# Reading Substitutions in a Minibinder for an S30EA-Family Protein

The target is a sigma 54 modulation protein / S30EA ribosomal protein from Pirellulaceae, and the binder is a 63-residue minibinder.

Target sequence: MMLSTHFGNLEASPSVRSDVEDLLLAAVDRFRSRVRTVKVSVRDVNGPRGGIDKKCRCVVHLKKMAPIVIEDADQNYRNLFNRVAERVSYTLSQKVDRVQKKSRSKKSKGKSSELANRSPA

Starting binder sequence: SPELEEDLIYFEQFLEVYTKYMRLKENGESLSGLSPAEMEWIKYIREEDPEVWAMAVARYRAQ

Computed backbone of the complex, before any changes:
Amino acid sequence: MMLSTHFGNLEASPSVRSDVEDLLLAAVDRFRSRVRTVKVSVRDVNGPRGGIDKKCRCVVHLKKMAPIVIEDADQNYRNLFNRVAERVSYTLSQKVDRVQKKSRSKKSKGKSSELANRSPA
Amino acid sequence: SPELEEDLIYFEQFLEVYTKYMRLKENGESLSGLSPAEMEWIKYIREEDPEVWAMAVARYRAQ
Repeated sequence: MMLSTHFGNLEASPSVRSDVEDLLLAAVDRFRSRVRTVKVSVRDVNGPRGGIDKKCRCVVHLKKMAPIVIEDADQNYRNLFNRVAERVSYTLSQKVDRVQKKSRSKKSKGKSSELANRSPA
Repeated sequence: SPELEEDLIYFEQFLEVYTKYMRLKENGESLSGLSPAEMEWIKYIREEDPEVWAMAVARYRAQ
């Protein structure tokens, strides 16, 4: 699994960079065998109310599944990165659960179909 | 086999996205009709998986 972080037109302290990397590695850790890459970009943008917002885009490329893209914005790095990490973790969990449910459903449906063809007399 | 079935499901899911992408392009429509995840998938397969890309091209042409 490869992780890369890019801060566009920003000088982020080493601690800010380390924080986002740690949060995203933790967010995907349970399913790391399915993850190819995690790519994060962060940039400053002006908010609708004139504040300085940070925008984060996280792209997770997966093995044999469609990628995940999470975009979010906040004035506070800690709020931003926690929320992005939570959304990545949730979305990844749902994708894996959906694949696992399809596998179990096919097995269950096959067995139920065989049993349903028996008619008690 | 379970591995072959997973590969076919993956390809069929990508083919749906590829077909949507091609129809937008052929109609001169904005690619914003693709979700961010769909567009990232197109970019990834085009750049990193030439075999899957070629199969999608062939299947689209055969329609």

The site on the target combines three surfaces. Its helices supply mostly basic residues: R34, R98, K102 and K106, with V99 and S103 among them. Its strands supply R57, V59, H61, V69 and E71. A loop adds K64, M65, A66 and P67.

Two binder helices cover this site. On helix 1, E5 forms a salt bridge with the target's K106, D7 forms one with K64, and Y10 lies against K64 and M65. On helix 2, P36 rests on V69, E40 pairs with R57 while touching V59 and V69, W41 covers A66 and P67, and Y44 sits against H61.

Structures and binding effects alike come from a structure prediction model and its scoring of the interface; nothing here was measured. Each mutant is compared with the baseline, the strongest predicted design up to that point.

## 1. P36F/E40S

Will the target be bound less tightly after P36F/E40S, two substitutions on binder helix 2? Yes, far less tightly, by prediction, so the baseline stays as it is.

In the baseline, P36 touches the target's V69, and E40 pairs with R57 while resting on V59 and V69. In the mutant, F36 spreads over R57, V59 and V69, but S40 has only slight contact with V59 and H61. The binder also shifts, and its D49 picks up a salt bridge with R36. A likely reason is that short, uncharged serine cannot replace glutamate's charge beside R57, though the two substitutions are not separated here.

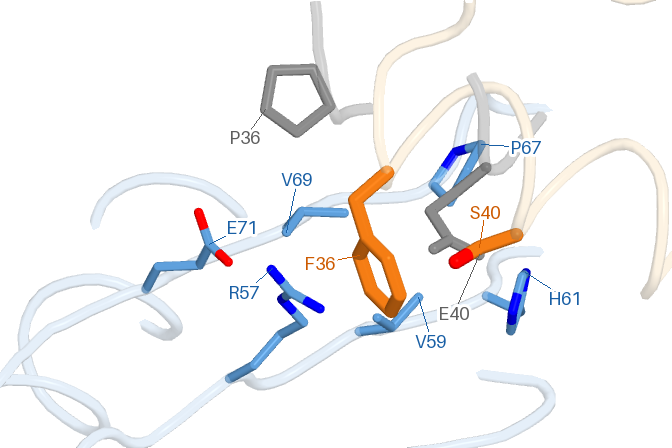
Close-up of P36F/E40S, with the old side chains in gray, the new ones in orange and target residues, including R57, V59, H61 and V69, in blue. Only one of the repeated predictions is pictured each time, with dashes for its possible hydrogen bonds; only those that persist from model to model count as bonds in the text.

## 2. E40M

What's E40M, a single substitution in the middle of binder helix 2, likely to do to binding? Likely diminish it, and by a large margin in the model. The baseline keeps E40.

Methionine is about as long as glutamate, and M40 still lies against the target's V59 and V69. What disappears is the salt bridge with R57. Binder residue Y44 gains contact with R36, which evidently does not compensate. With the greasy contacts kept and the charge gone, the inference is that this spot needs more than hydrophobic bulk: an acidic group suits the neighbouring arginine.

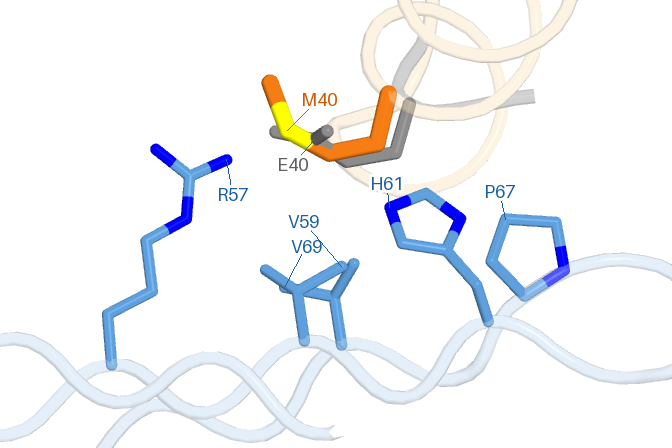
Close-up of E40M, with the target's R57, V59, H61, P67 and V69 drawn.

## 3. E40N

I'd welcome your opinion on whether E40N pushes the affinity of the binder up or down. Down, and steeply, according to the prediction; E40 remains in the baseline.

Asparagine is polar like glutamate, but shorter and without a charge. In the baseline, E40 reaches R57 with its acid and touches V59 and V69 along the way. For N40, the model cannot place the binder with confidence, so no replacement contacts can be read. The loss is consistent with polarity alone being too little next to the target's R57.

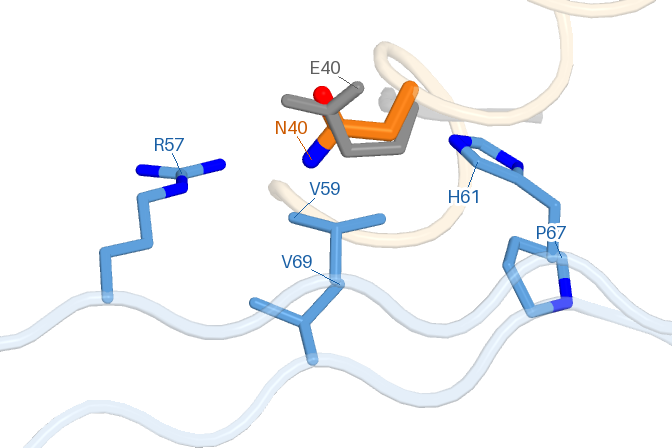
Close-up of E40N, with the target's R57, V59, H61, P67 and V69 drawn.

## 4. E40F

Is complex formation with the target favoured or disfavoured by E40F, which puts an aromatic ring at the same helix 2 position? Strongly disfavoured, the model predicts, and the baseline is unchanged.

E40 again gives up its salt bridge with R57 and its contacts with V59 and V69. Phenylalanine might be expected to enjoy the two valines, yet the predicted complex is too uncertain to show where the ring would go. One plausible reading is that a bulky, uncharged ring fits poorly where a slimmer acidic chain had met both an arginine and the valines.

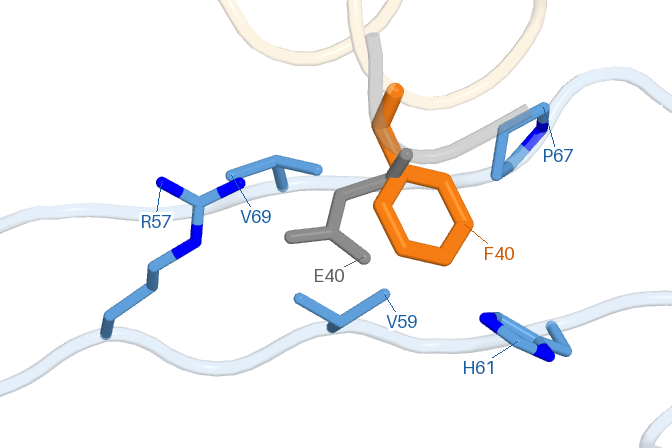
Close-up of E40F, with the target's R57, V59, H61, P67 and V69 drawn.

## 5. A37S

Identify the impact of A37S on the binding strength of this binder. Predicted binding strength is essentially unaffected, and the baseline keeps A37.

A37 lies on helix 2, one turn before W41, and makes only slight contact with the target's P67 and V69. Serine adds a hydroxyl group, and its side chain forms a hydrogen bond with the backbone of P67. That extra bond brings no visible gain. Serine is nearly as small as alanine, which probably explains why it is tolerated.

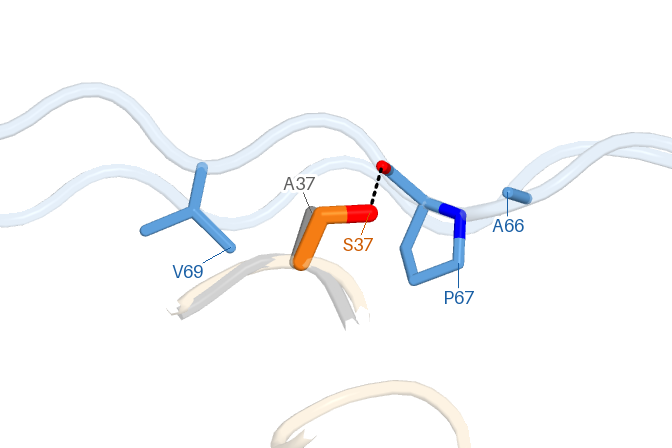
Close-up of A37S, with the target's A66, P67 and V69 drawn.

## 6. A37N

After A37N, a larger polar substitution at that same helix 2 position, how well does this binder bind? Probably less well than before, the model suggests, so A37 stays in the baseline.

The listed contacts hardly change: N37, like A37, only grazes the target's P67 and V69. The contacts therefore do not explain the drop by themselves. Asparagine is bulkier than alanine or serine, and a reasonable inference is that it brings extra polar bulk to a tight spot without earning a new bond.

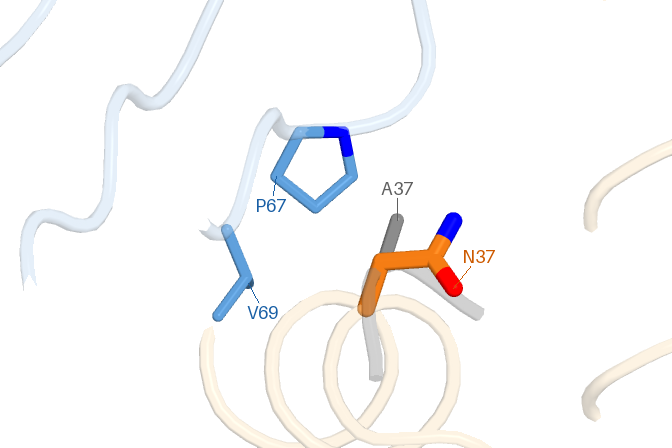
Close-up of A37N, with the target's P67 and V69 drawn.

## 7. E3A

Will the target be bound less tightly after E3A, near the start of binder helix 1? No, about equally tightly in the prediction; the baseline keeps E3.

E3 has an acid that could in principle attract the target's K64, but in the baseline it only skims that lysine. A3 does the same. Since K64 already has a salt bridge with D7 and contact with Y10, E3 was probably adding little, and trimming it to alanine costs nothing noticeable.

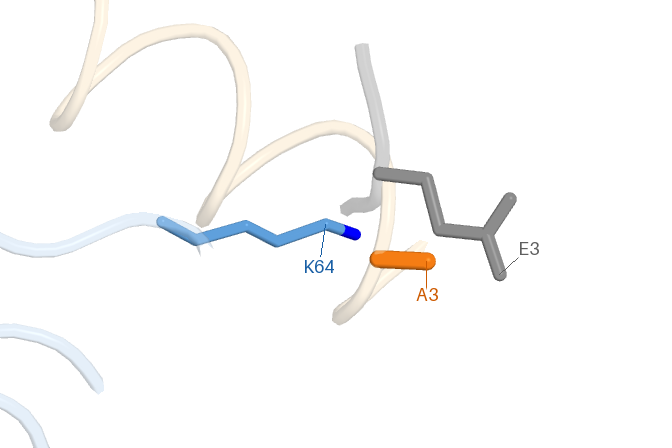
Close-up of E3A, with the target's K64 drawn.

## 8. Y44S

What's Y44S, toward the later part of binder helix 2, likely to do to binding? Likely enhance it, in the model's estimate. This mutant becomes the new baseline, so S44 is carried forward.

Y44 had rested its ring on the target's H61. S44 is much smaller and forms a hydrogen bond with H61 instead. The binder shifts, and E48 now touches R36 and H61, with its backbone also hydrogen bonding to R36. A plausible reason is that removing the bulky ring lets the helix settle into a position with more polar partners.

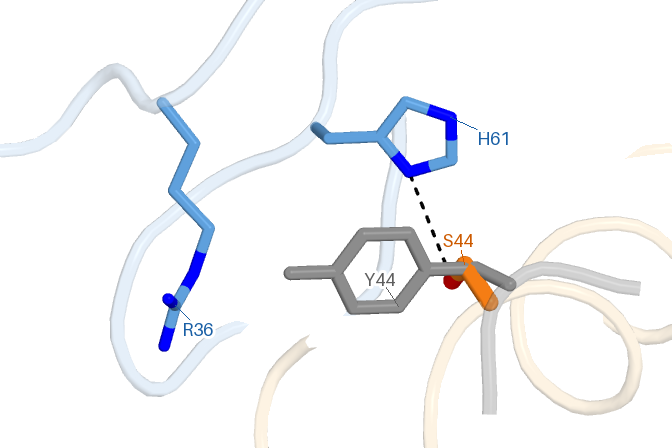
Close-up of Y44S, with the target's R36 and H61 drawn.

## 9. E48M

I'd welcome your opinion on whether E48M pushes the affinity of the binder up or down. Far down, by prediction, and the baseline keeps E48.

E48 sits one turn beyond S44 on helix 2. In the current baseline it lies against the target's R36 and H61, and its backbone hydrogen bonds to R36. M48 has no lasting contact with the target, and the nearby salt bridge between binder D49 and R36 goes too. Methionine carries no charge, so it likely has less to offer a basic arginine than glutamate does.

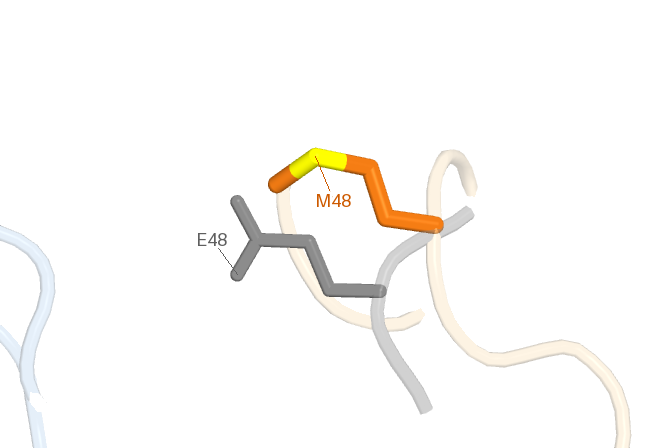
Close-up of E48M, with the old binder laid onto the new pose and no target residue close enough to be drawn.

## 10. E5K/Y10R

Is complex formation with the target favoured or disfavoured by E5K/Y10R, a pair on binder helix 1? Heavily disfavoured in the prediction; neither substitution enters the baseline.

E5 has no lasting contact in the current baseline, while Y10 rests on the target's K64 and M65. In the mutant, neither K5 nor R10 can be placed reliably. Both substitutions add positive charge to a helix that faces several lysines and arginines, so repulsion is the likely problem. Which of the two matters more cannot be told from this pair.

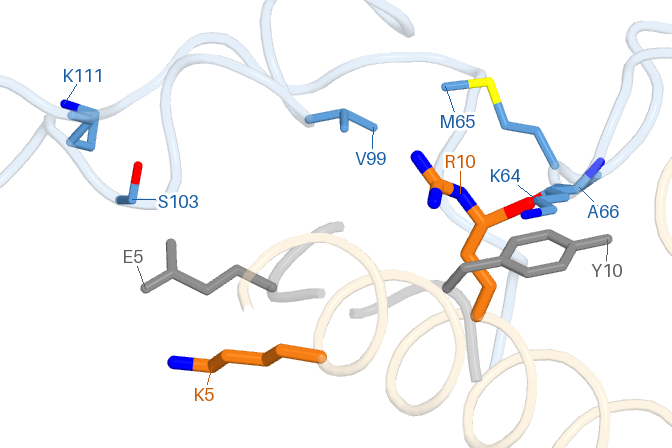
Close-up of E5K/Y10R, with the target's K64, M65, A66, V99, S103 and K111 drawn.

## 11. Q13D/W41S

Identify the impact of Q13D/W41S, one substitution on each binder helix, on the binding strength of this binder. Predicted binding strength increases, and both D13 and S41 join the baseline.

Q13 had merely brushed the target's K102; D13 forms a salt bridge with R98. On helix 2, W41 had covered A66 and P67, whereas S41 touches only P67. Elsewhere, E5 and I9 gain contact with S103, while E48 loses its contacts with R36 and H61. The new pairing of opposite charges at D13 is a plausible source of the gain, but the two substitutions arrive together and cannot be credited separately.

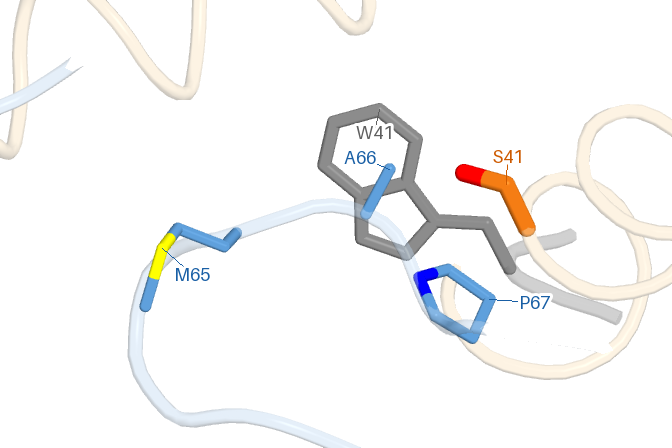
Close-up of W41S from the Q13D/W41S mutant, with the target's M65, A66 and P67 drawn.

## 12. P36E/E40D

After P36E/E40D, both on binder helix 2, how well does this binder bind? Probably much less well than before, the model indicates, and the baseline keeps P36 and E40.

P36 lies against the target's V69. E40 now does more than at the outset: besides its salt bridge with R57, it touches V59, H61, P67 and V69 and hydrogen bonds to H61. With E36 and D40, the model offers no trustworthy arrangement. Aspartate keeps the acid but is shorter, so it may not reach as far; glutamate at 36 would also set a charge near a valine. The pair leaves their shares unresolved.

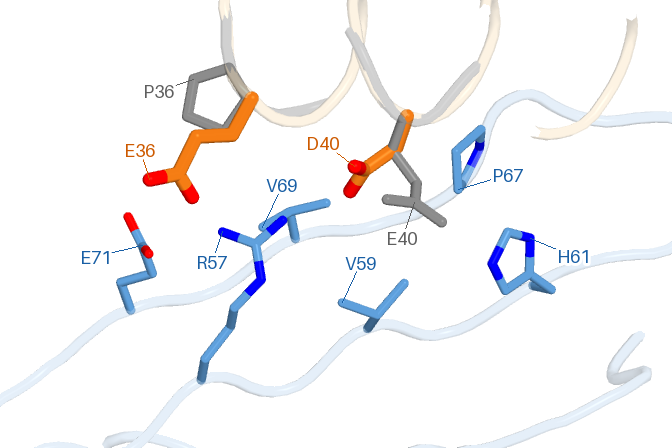
Close-up of P36E/E40D, with the mutant laid onto the earlier design's pose and the target's R57, V59, H61, P67, V69 and E71 drawn.

## 13. Y10F/E40Y

Will the target be bound less tightly after Y10F/E40Y, with one substitution on each binder helix? Yes, far less tightly in the prediction, so Y10 and E40 both stay.

Y10F is a modest change that keeps the ring and removes the hydroxyl group, at a position resting on the target's K64 and M65. E40Y is more drastic, replacing the acid that meets R57 and H61 with a large ring. The model cannot settle the resulting complex. Losing the charge at 40 is a likely contributor, though Y10F has not been tested alone.

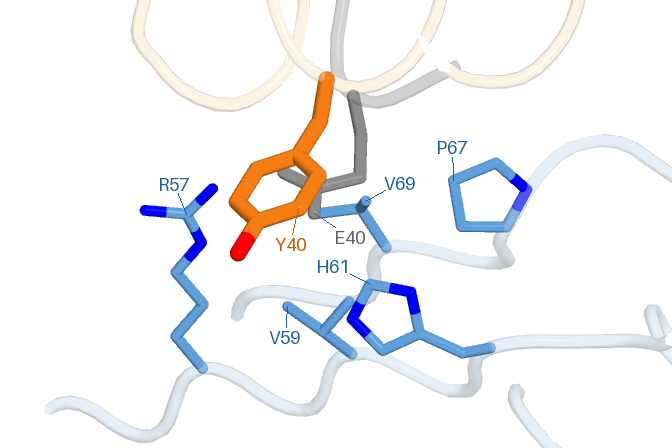
Close-up of E40Y from the Y10F/E40Y mutant, with the target's R57, V59, H61, P67 and V69 drawn.

## 14. E16A

What's E16A, further along binder helix 1, likely to do to binding? Likely next to nothing, by the model's reckoning, and the baseline retains E16.

Neither E16 nor A16 has a lasting contact with the target, so a small effect is unsurprising. One change does appear nearby: binder E12 loses a salt bridge with the target's K106. That loss might suggest weaker binding, but the prediction shows no clear penalty, and the contacts do not say why.

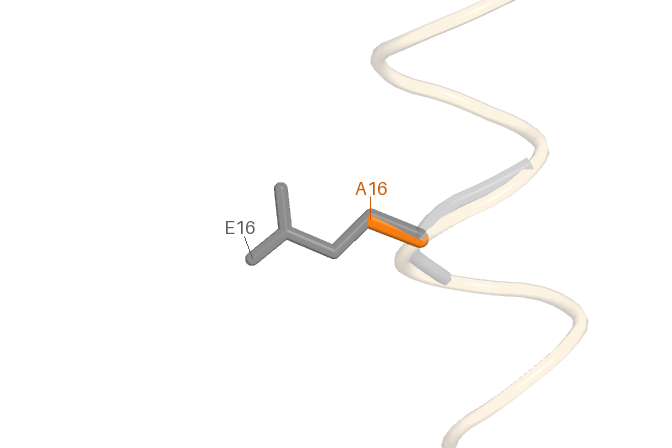
Close-up of E16A, with no target residue close enough to be drawn.

## 15. A37L

I'd welcome your opinion on whether A37L, back on binder helix 2, pushes the affinity of the binder up or down. Sharply down, the model predicts, and A37 is kept.

A37 just touches the target's P67 and V69. Leucine is hydrophobic, as those neighbours are, so its chemistry looks compatible. Even so, the complex with L37 cannot be modelled with confidence. Size is the probable obstacle: a branched side chain needs room that alanine does not.

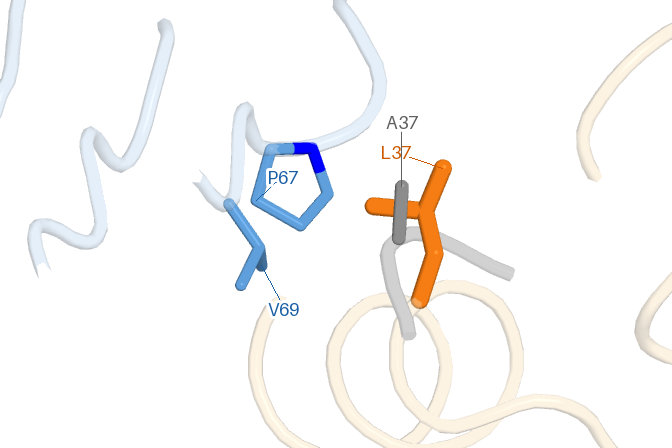
Close-up of A37L, with the target's P67 and V69 drawn.

## 16. E5W/E40Q

Is complex formation with the target favoured or disfavoured by E5W/E40Q, again one substitution per binder helix? Strongly disfavoured, on the model's evidence; the baseline does not change.

E5 now rests on the target's S103 and K106, and E40 holds its salt bridge with R57 and its hydrogen bond to H61. The mutant gives no dependable view of W5 or Q40. Glutamine matches glutamate closely in size but lacks its charge, so the missing charge may matter. Still, the bulky tryptophan at 5 could be equally to blame.

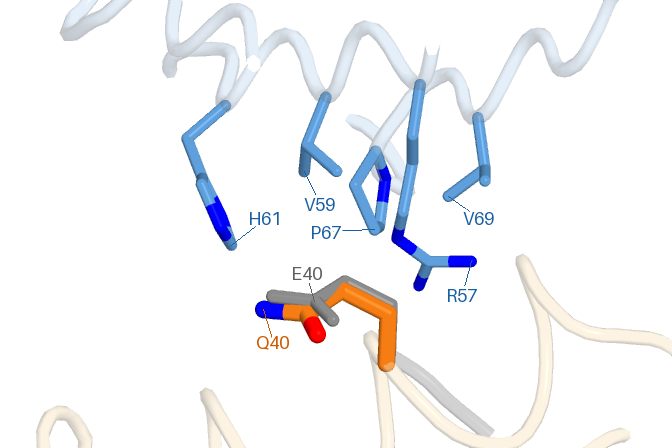
Close-up of E40Q from the E5W/E40Q mutant, laid onto the earlier design's pose, with the target's R57, V59, H61, P67 and V69 drawn.

## 17. E6P/E40S

Identify the impact of E6P/E40S on the binding strength of this binder. Predicted binding strength decreases greatly, and E6 and E40 remain in the baseline.

On helix 1, E6 forms a salt bridge with the target's R34 and touches V99. On helix 2, E40 meets R57, H61 and their neighbours. Both acids vanish together, and the model finds no convincing placement for P6 or S40. Proline also tends to disrupt helices, so the damage may go beyond lost charge, but the pair does not reveal how much each substitution contributes.

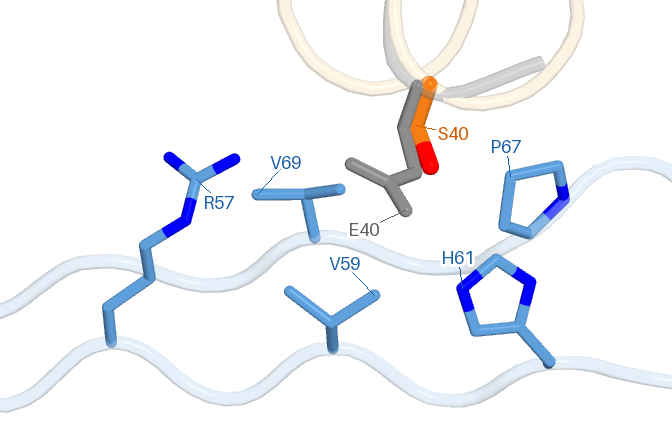
Close-up of E40S from the E6P/E40S mutant, laid onto the earlier design's pose, with the target's R57, V59, H61, P67 and V69 drawn.

## 18. S41F/K43R

After S41F/K43R, two nearby substitutions on binder helix 2, how well does this binder bind? Probably better than before, in the model's view, and F41 and R43 both enter the baseline.

S41 had touched only the target's P67; F41 covers A66 and P67. K43 had no lasting contact, and R43 merely grazes H61. A37 now lies against V69, while E40 loses its salt bridge with R57 but keeps its other contacts. An aromatic ring suits the nonpolar A66 and P67, which probably helps, though K43R comes along with it and is not tested alone.

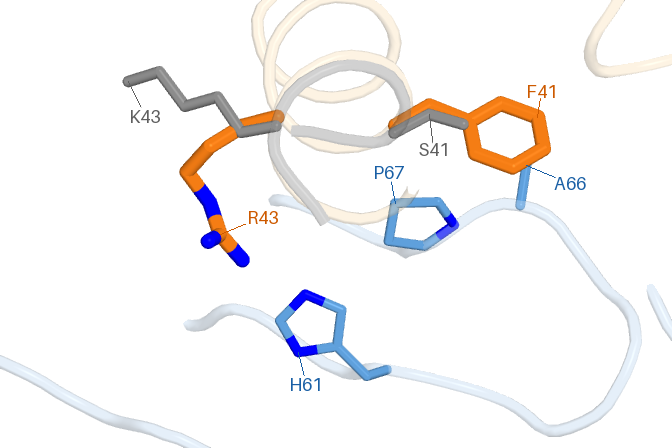
Close-up of S41F/K43R, with the target's H61, A66 and P67 drawn.

## 19. E6Y/E40L

Will the target be bound less tightly after E6Y/E40L, one substitution on each binder helix? Yes, far less tightly, the model predicts, and the baseline stands.

Y6 keeps contact with the target's V99 and adds S103, but gives up the salt bridge with R34. L40 still touches V59, H61 and P67, but loses V69 and the hydrogen bond to H61. Much of the nonpolar contact survives while the polar links disappear, so the loss of both acids is the likely reason. Their separate effects remain unknown.

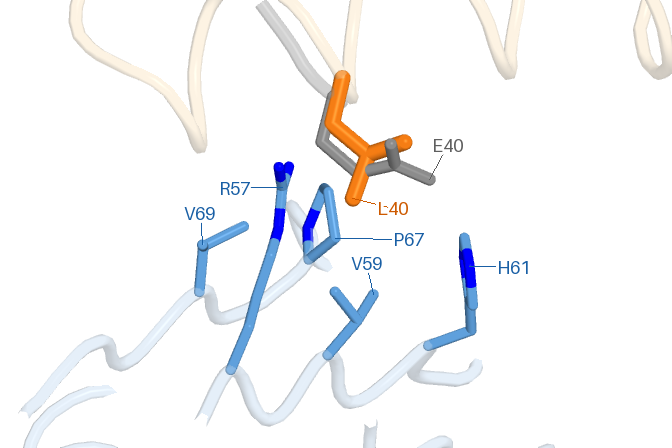
Close-up of E40L from the E6Y/E40L mutant, with the target's R57, V59, H61, P67 and V69 drawn.

## The final design

The strongest predicted design is the mutant from section 18, which carries Q13D, W41F, K43R and Y44S relative to the start. It is predicted to bind far better than the starting binder, with a confidently modelled interface.

Final binder sequence: SPELEEDLIYFEDFLEVYTKYMRLKENGESLSGLSPAEMEFIRSIREEDPEVWAMAVARYRAQ

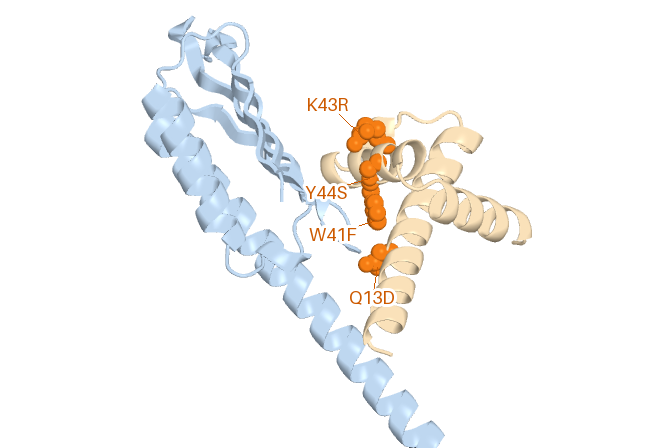
The whole final complex, with the target in pale blue, the binder in pale orange and the side chains that differ from the start as orange spheres.

## What this target wants from a binder

The predictions favor an acidic helix 1 against the target's basic helices. E6 pairs with R34, D7 with K64 and D13 with R98, while E5 and I9 rest near S103 and Y10 covers K64 and M65. Adding positive charge at 5 and 10 together is predicted to be costly. D13 looks promising, but it was only tried alongside W41S.

On helix 2, position 40 gives the firmest lesson: keep glutamate. Every replacement tried there is predicted to be far worse, and M, N and F show this on their own. The salt bridge with R57 cannot be the whole story, because the final design lacks it; E40 still hydrogen bonds to H61 and touches V59, P67 and V69.

Position 37 should stay small. Serine is tolerated, asparagine is worse and leucine far worse. At 44, serine is favored over tyrosine beside H61. At 41, an aromatic ring looks well suited to A66 and P67, with some doubt because both changes there came with partners. P36 sits well on V69, but its replacements were never tested alone.

E48M is predicted to be harmful in the baseline where E48 touched R36 and H61; those contacts are absent from the final design, so that lesson may not carry over. Positions 3 and 16 appear tolerant of alanine. Overall, the predictions favor acids facing the basic helices, a compact helix 2 near P67 and V69, and caution with bulk or lost charge at its centre.